Nanobody design against a putative MerR family transcriptional regulator from Actinomycetota

This site poses the problem of covering a largely nonpolar surface, assembled from helices, strands and loops, while accommodating the tyrosine hydroxyls, acidic side chains and backbone groups scattered across it. The target is a putative MerR family transcriptional regulator from Actinomycetota, possibly a single domain of it, and the binder is a nanobody. Every structure here, and every gain, loss or neutral effect, is a computed estimate rather than a measurement.

Target sequence: MSDLKPCIHTLPAWTAAGIRAVVPMSELPTVFPETFDKVARLVTAAGGMVVGPAYARYFGMPTDVVDMEIGFGIAAPVESEELVVTAHPTRRAVIATHIGPYDTLAESYEKLMPWLESQDLDLDDSMFEFYDTGPEVPPADTVTRLVFPLD

Starting nanobody: QVQLQESGGGLVQAGGSLRLSCAASGNVRGILFMGWYRQAPGKERELVAGILINGRTAYADSVKGRFTISRDNAKNTVYLQMNSLKPEDTAVYYCAVIRIPNPVYEKGELYWGQGTQVTVSS

Predicted starting complex, target first:
Amino acid sequence: MSDLKPCIHTLPAWTAAGIRAVVPMSELPTVFPETFDKVARLVTAAGGMVVGPAYARYFGMPTDVVDMEIGFGIAAPVESEELVVTAHPTRRAVIATHIGPYDTLAESYEKLMPWLESQDLDLDDSMFEFYDTGPEVPPADTVTRLVFPLD
Amino acid sequence: QVQLQESGGGLVQAGGSLRLSCAASGNVRGILFMGWYRQAPGKERELVAGILINGRTAYADSVKGRFTISRDNAKNTVYLQMNSLKPEDTAVYYCAVIRIPNPVYEKGELYWGQGTQVTVSS
Repeated sequence: MSDLKPCIHTLPAWTAAGIRAVVPMSELPTVFPETFDKVARLVTAAGGMVVGPAYARYFGMPTDVVDMEIGFGIAAPVESEELVVTAHPTRRAVIATHIGPYDTLAESYEKLMPWLESQDLDLDDSMFEFYDTGPEVPPADTVTRLVFPLD
Repeated sequence: QVQLQESGGGLVQAGGSLRLSCAASGNVRGILFMGWYRQAPGKERELVAGILINGRTAYADSVKGRFTISRDNAKNTVYLQMNSLKPEDTAVYYCAVIRIPNPVYEKGELYWGQGTQVTVSS
């Protein structure tokens, strides 16, 4: 298990294209693959290019539903009625890097969340998971960033 | 495949407490969500409480302040502490687990327990 080492970093500006959805818990198994596929198709249809990692953004506290946005970083803004296109400015965030298979991510959260609570930081009410590596990377070298923007 | 073992149900008087537990075994990598649903006779199954991989919790409005969900990731076990029980909490309670081993490249799976009866007498 690699050392998580959370710290405050500057997250550079980037452009996101995603789909915002309020999803019942029971639908989570299908929402990720369906939405990633749809966003990629819509970006290409709009003449854009996926360049950044896949991401999931979670807003607020869950209820019986999860308020989330699923998408990709893109090279430049596109116009689409179905996509949420956001130009994210440079922003400070707590970033923790999980190196290893996604299926061990719970262990990283178990270490990170008490640490975050202890830091007395003014965090945004949303957070990101960035899935930085593609399927060609061996599972032991897979990179997932856990990103908690500061207010 | 994931196997779910539920325990802790039973009969209790109104105002009482019960603690449900659900242990997941088998292919337990990639569990995103563990939680509890309930179904009373003639009603649809409804979410009671759930906990996500990142520790965020969800509760039905009808149980907020009375029920507390917690998770032990090392044991792949979820617990539901049910306090101030009311007759309307009477139902079969089902553990649910959502497994998503890779959100970008793999379909997720939803698993259900066999259910445990909770009966709250007035």

Numbering is sequential along each chain, without an antibody numbering scheme. All replacements are in the binder, and each candidate is built from and compared with the working design, the best so far.

The first candidate is Phe33Tyr/Gly108Ser. Phe33, in CDR1, rests on target Met25, and Gly108, in CDR3, shares a backbone hydrogen bond with target Pro29. The predicted effect is negative, and no reliable binding pose emerges. Either added hydroxyl might be awkward against these nonpolar neighbours, but their effects cannot be separated.

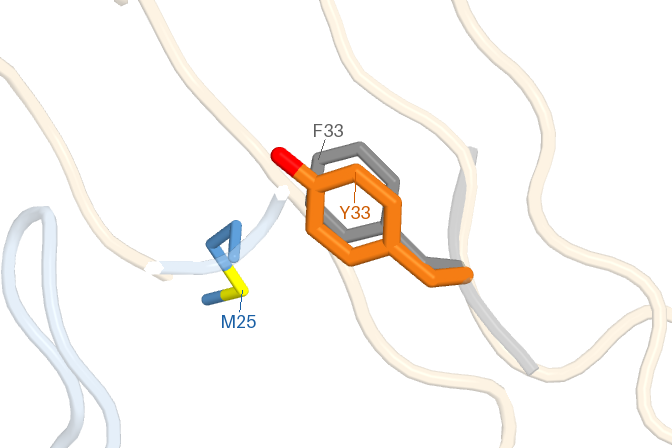
Phe33Tyr near target Met25, overlaid on the earlier design's pose, with the old side chain gray, the new one orange and target residues blue. Throughout, dashed lines are the polar contacts of just the one model drawn; the discussion ignores those that don't recur across predictions.

Val104Glu/Leu110Ala alters CDR3, where Val104 lies against target Phe36, Ala54 and Tyr131, and Leu110 only grazes target Ser26 and Pro29. This candidate ranks lower and cannot be placed with confidence. Burying a carboxylate in a nonpolar patch is a plausible cost, although the shortened side chain at 110 may contribute.

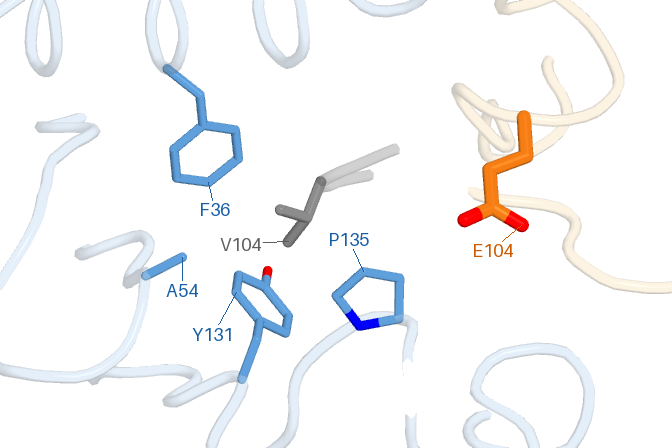
Val104Glu overlaid on the earlier design's pose, with target Phe36, Ala54, Tyr131 and Pro135.

Leu52Phe/Val104Ile replaces the same valine together with CDR2 Leu52, which touches target Met25 and Pro62. The pair is expected to enhance affinity greatly and becomes the working design. Phe52 keeps both partners and also reaches target Val66, while Ile104 retains the valine's contacts. Target Leu28 now meets binder Ile98 in place of Leu32. Fuller nonpolar packing is the likely benefit, though this comparison alone cannot assign it to either replacement.

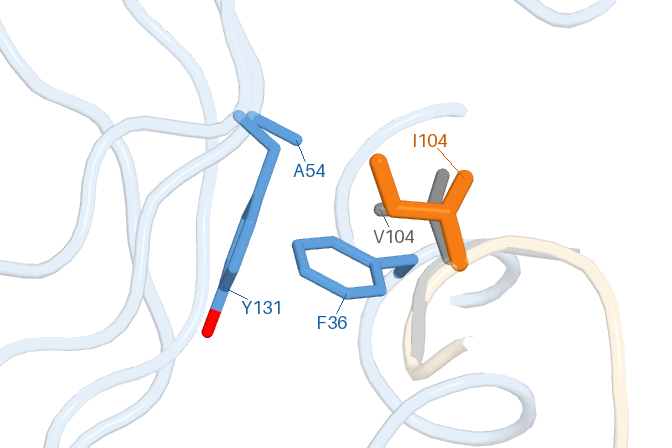
Val104Ile with target Phe36, Ala54 and Tyr131.

Asn54Val changes a CDR2 residue that leans on target Tyr109. It is predicted to be severely damaging, leaving no dependable pose. Valine branches close to the backbone and may be unable to adopt the loop shape that asparagine allows.

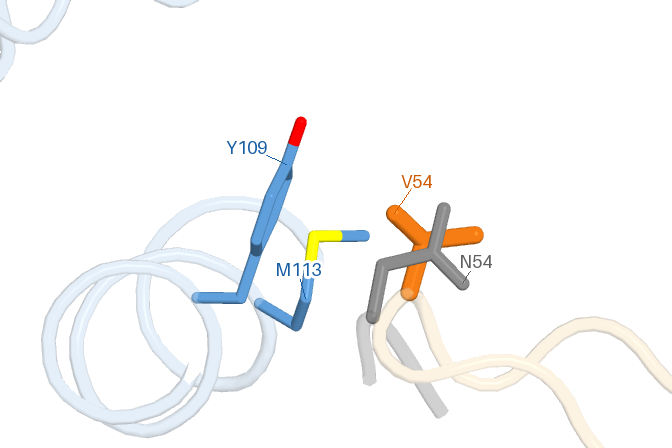
Asn54Val with target Tyr109 and Met113.

In Gly30Asn/Arg56Ser, the CDR1 glycine being replaced makes a backbone hydrogen bond to target Asp103. The CDR2 arginine bonds to the backbone of target Gly60 and lies along Met61 and Pro62. The candidate ranks far lower, with its placement uncertain. Serine is probably too short to cover that target loop, and asparagine may strain CDR1; either could be responsible.

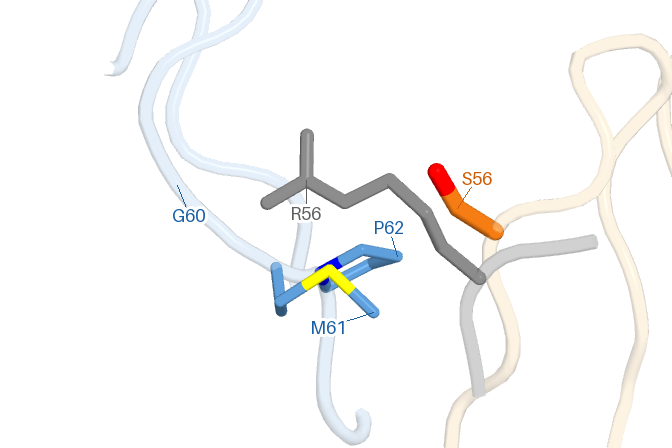
Arg56Ser with target Gly60, Met61 and Pro62.

Leu32Tyr acts on a CDR1 side chain that now only brushes target Leu28. It is predicted to be advantageous and is carried forward. Tyr32 settles against target Leu28 and Tyr58 and forms a hydrogen bond with the latter. The ring appears to fill unused space while bringing its hydroxyl to a polar partner.

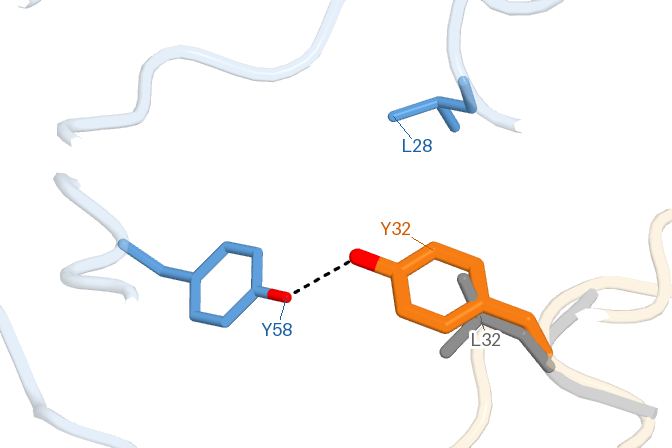
Leu32Tyr with target Leu28 and Tyr58.

Pro103Ile/Leu110Ile returns to CDR3. Pro103 sits among target Phe32, Tyr102 and Tyr131, and Leu110 touches target Ser26. The result is expected to be a weaker binder. Both isoleucines keep these partners, Ile110 adds target Pro29, and binder Tyr32 and Ile53 pick up target Phe32 and Tyr102, respectively. However, binder Gly30 and Pro101 lose their backbone bonds to target Asp103, and Ile53 leaves target Tyr109. Proline may help hold the loops in register, but it is not tested alone.

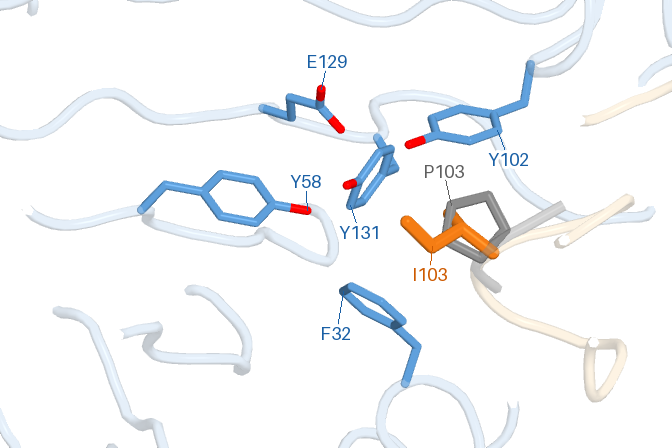
Pro103Ile with target Phe32, Tyr58, Tyr102, Glu129 and Tyr131.

Arg56Met exchanges the arginine that bonds to target Gly60 and lies over Met61 and Pro62. The predicted effect is positive, and Met56 joins the working design. The hydrogen bond disappears while both packing contacts remain. This loop seems to suit a long nonpolar chain, which covers it without the cost of partly shielding a charge from water.

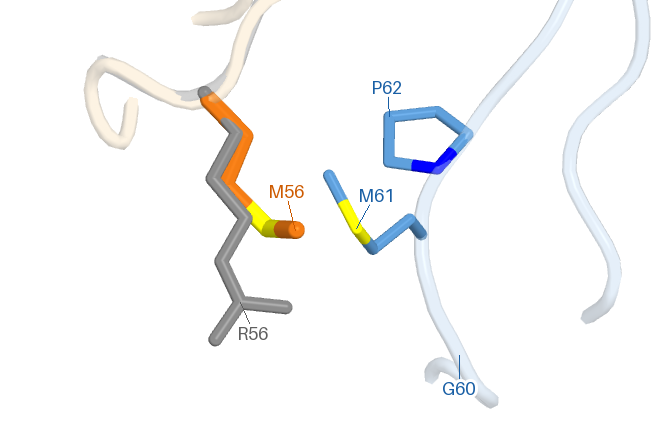
Arg56Met with target Gly60, Met61 and Pro62.

Phe33Ile replaces the ring resting on target Met25. The candidate ranks lower. Ile33 still touches Met25, but binder Tyr32 and Ile98 both lose target Leu28. New contacts, from Tyr32 to target Glu129, Leu47 to target Met25 and Asn54 to target Met113, evidently do not compensate. The phenyl ring may support the packing around it.

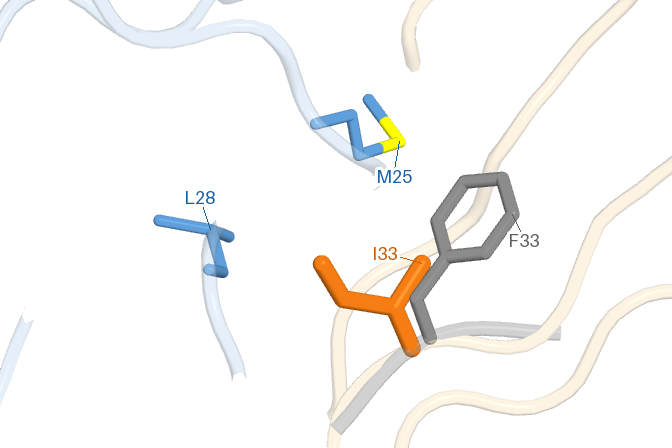
Phe33Ile with target Met25 and Leu28.

Asn54Tyr revisits the asparagine beside target Tyr109. It is expected to reduce affinity sharply. Tyr54 still touches Tyr109, so the contacts do not explain the loss. Taken with the valine result, it suggests that CDR2 needs asparagine's compact polar side chain or its backbone preferences.

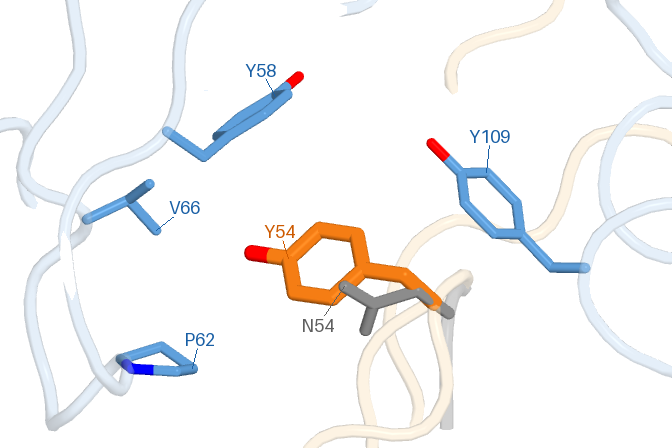
Asn54Tyr with target Tyr58, Pro62, Val66 and Tyr109.

Ile104Val restores the original residue at a position now touching target Phe36 and Tyr131. It is predicted to be tolerated, with essentially no change, and the working design keeps Ile104. Valine makes the same contacts. The extra carbon therefore seems to matter little, which points to Phe52 as the main source of the earlier joint gain.

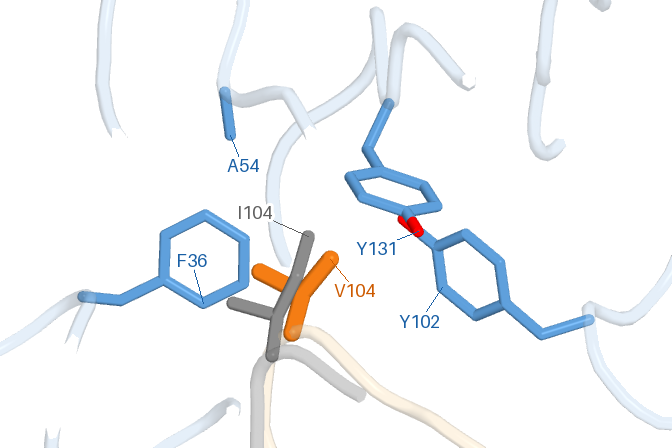
Ile104Val with target Phe36, Ala54, Tyr102 and Tyr131.

Asn102Phe enlarges a CDR3 residue that makes only glancing contact with target Tyr102. The predicted effect is strongly negative. The new ring meets target Tyr102, Pro139 and Thr142, and binder Pro103 and Ile104 also gain partners. Yet Pro103 leaves target Phe32, Ile53 leaves target Tyr109, and Gly30 loses its bond to target Asp103. Accommodating the ring probably displaces more valuable interactions.

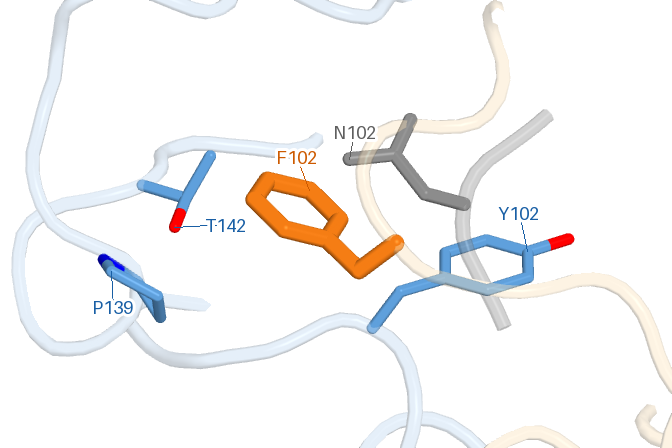
Asn102Phe with target Tyr102, Pro139 and Thr142.

Phe33Met puts a flexible chain in place of the ring against target Met25. This candidate is expected to be a weaker binder. The Met25 contact survives and binder Ala58 gains target Pro62, so the contacts offer no clear cause. As with isoleucine, the loss of a flat, rigid side chain may be what matters.

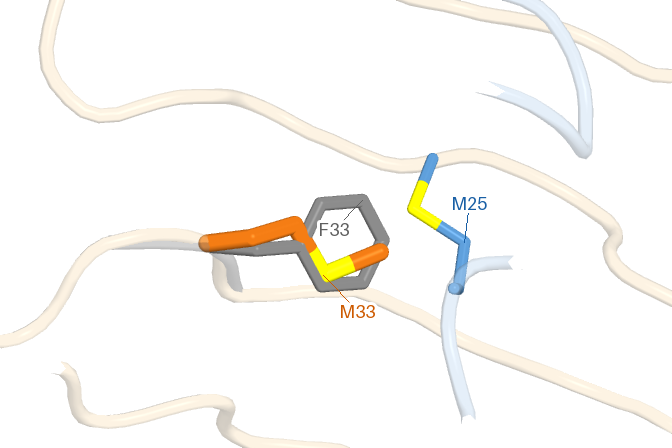
Phe33Met with target Met25.

Tyr32Gly/Tyr105Lys removes the tyrosine engaging target Leu28 and Tyr58, along with the CDR3 tyrosine lying on target Pro135. It is predicted to be damaging. Gly32 has no lasting contact with the target. Lys105 stays on Pro135 and hydrogen-bonds to its backbone, and binder Ile104 also reaches that proline. Losing Tyr32 is the likelier cause, given its earlier benefit, but the lysine's own effect is unresolved.

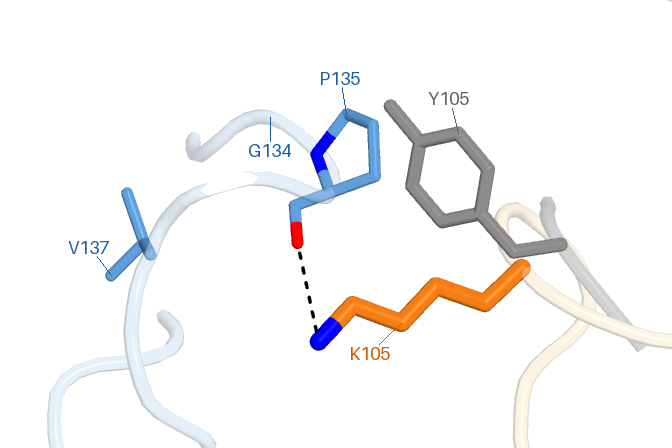
Tyr105Lys with target Gly134, Pro135 and Val137.

Tyr32Asn/Pro103Ala shrinks both the tyrosine beside target Leu28 and Tyr58 and the proline among target Phe32, Tyr102 and Tyr131. It ranks much lower and yields no trustworthy pose. Reduced packing at both places and a looser CDR3 are possible reasons, with the share of each replacement unknown.

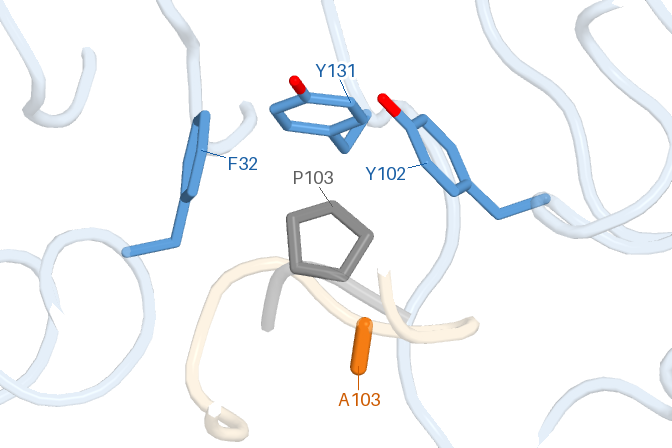
Pro103Ala overlaid on the earlier design's pose, with target Phe32, Tyr102 and Tyr131.

Gly108Ile adds a branched side chain where the binder backbone bonds to target Pro29. The predicted effect is severely negative, and the complex is no longer confidently modelled. Such a close approach to the target helix probably leaves little room for a side chain, a reading that also fits the candidate containing Gly108Ser.

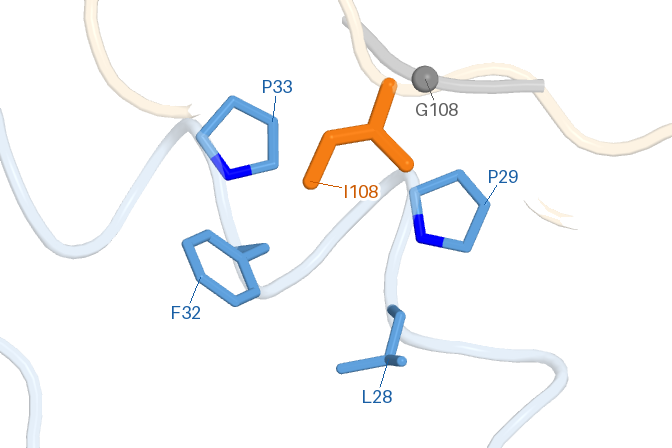
Gly108Ile with target Leu28, Pro29, Phe32 and Pro33.

The best design overall carries Leu32Tyr/Leu52Phe/Arg56Met/Val104Ile. It ranks far higher than the start, and its interface is predicted with confidence.

Final nanobody: QVQLQESGGGLVQAGGSLRLSCAASGNVRGIYFMGWYRQAPGKERELVAGIFINGMTAYADSVKGRFTISRDNAKNTVYLQMNSLKPEDTAVYYCAVIRIPNPIYEKGELYWGQGTQVTVSS

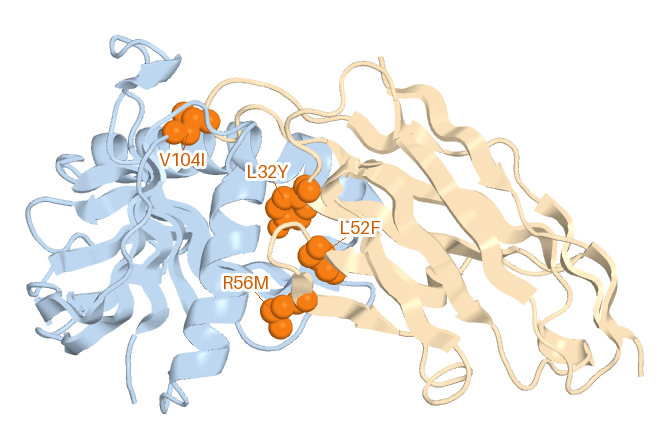
The final complex, with the target pale blue, the binder pale orange and side chains that differ from the start as orange spheres.

For this target, the predictions favor aromatic rings at binder positions 32, 33 and 52: tyrosine reaching target Leu28 and Tyr58, phenylalanine on target Met25, and phenylalanine spanning target Met25, Pro62 and Val66. They favor methionine at 56 over the target's Met61 and Pro62, and valine or isoleucine at 104 against its Phe36 and Tyr131. Binder Ile53, Ile98 and Ile100 provide further nonpolar contact and Arg29 forms a salt bridge with target Asp103, although these positions are not varied.

The predictions also favor keeping binder Asn54, Asn102 and Gly108 and, on the weaker evidence of paired replacements, Gly30 and Pro103, along with the backbone bonds to target Pro29 and Asp103. They argue against bulky side chains at 54, 102 and 108, removal of the ring at 32 or 33, and probably a charge at 104. Added contact appears to help where it leaves this framework of interactions in place.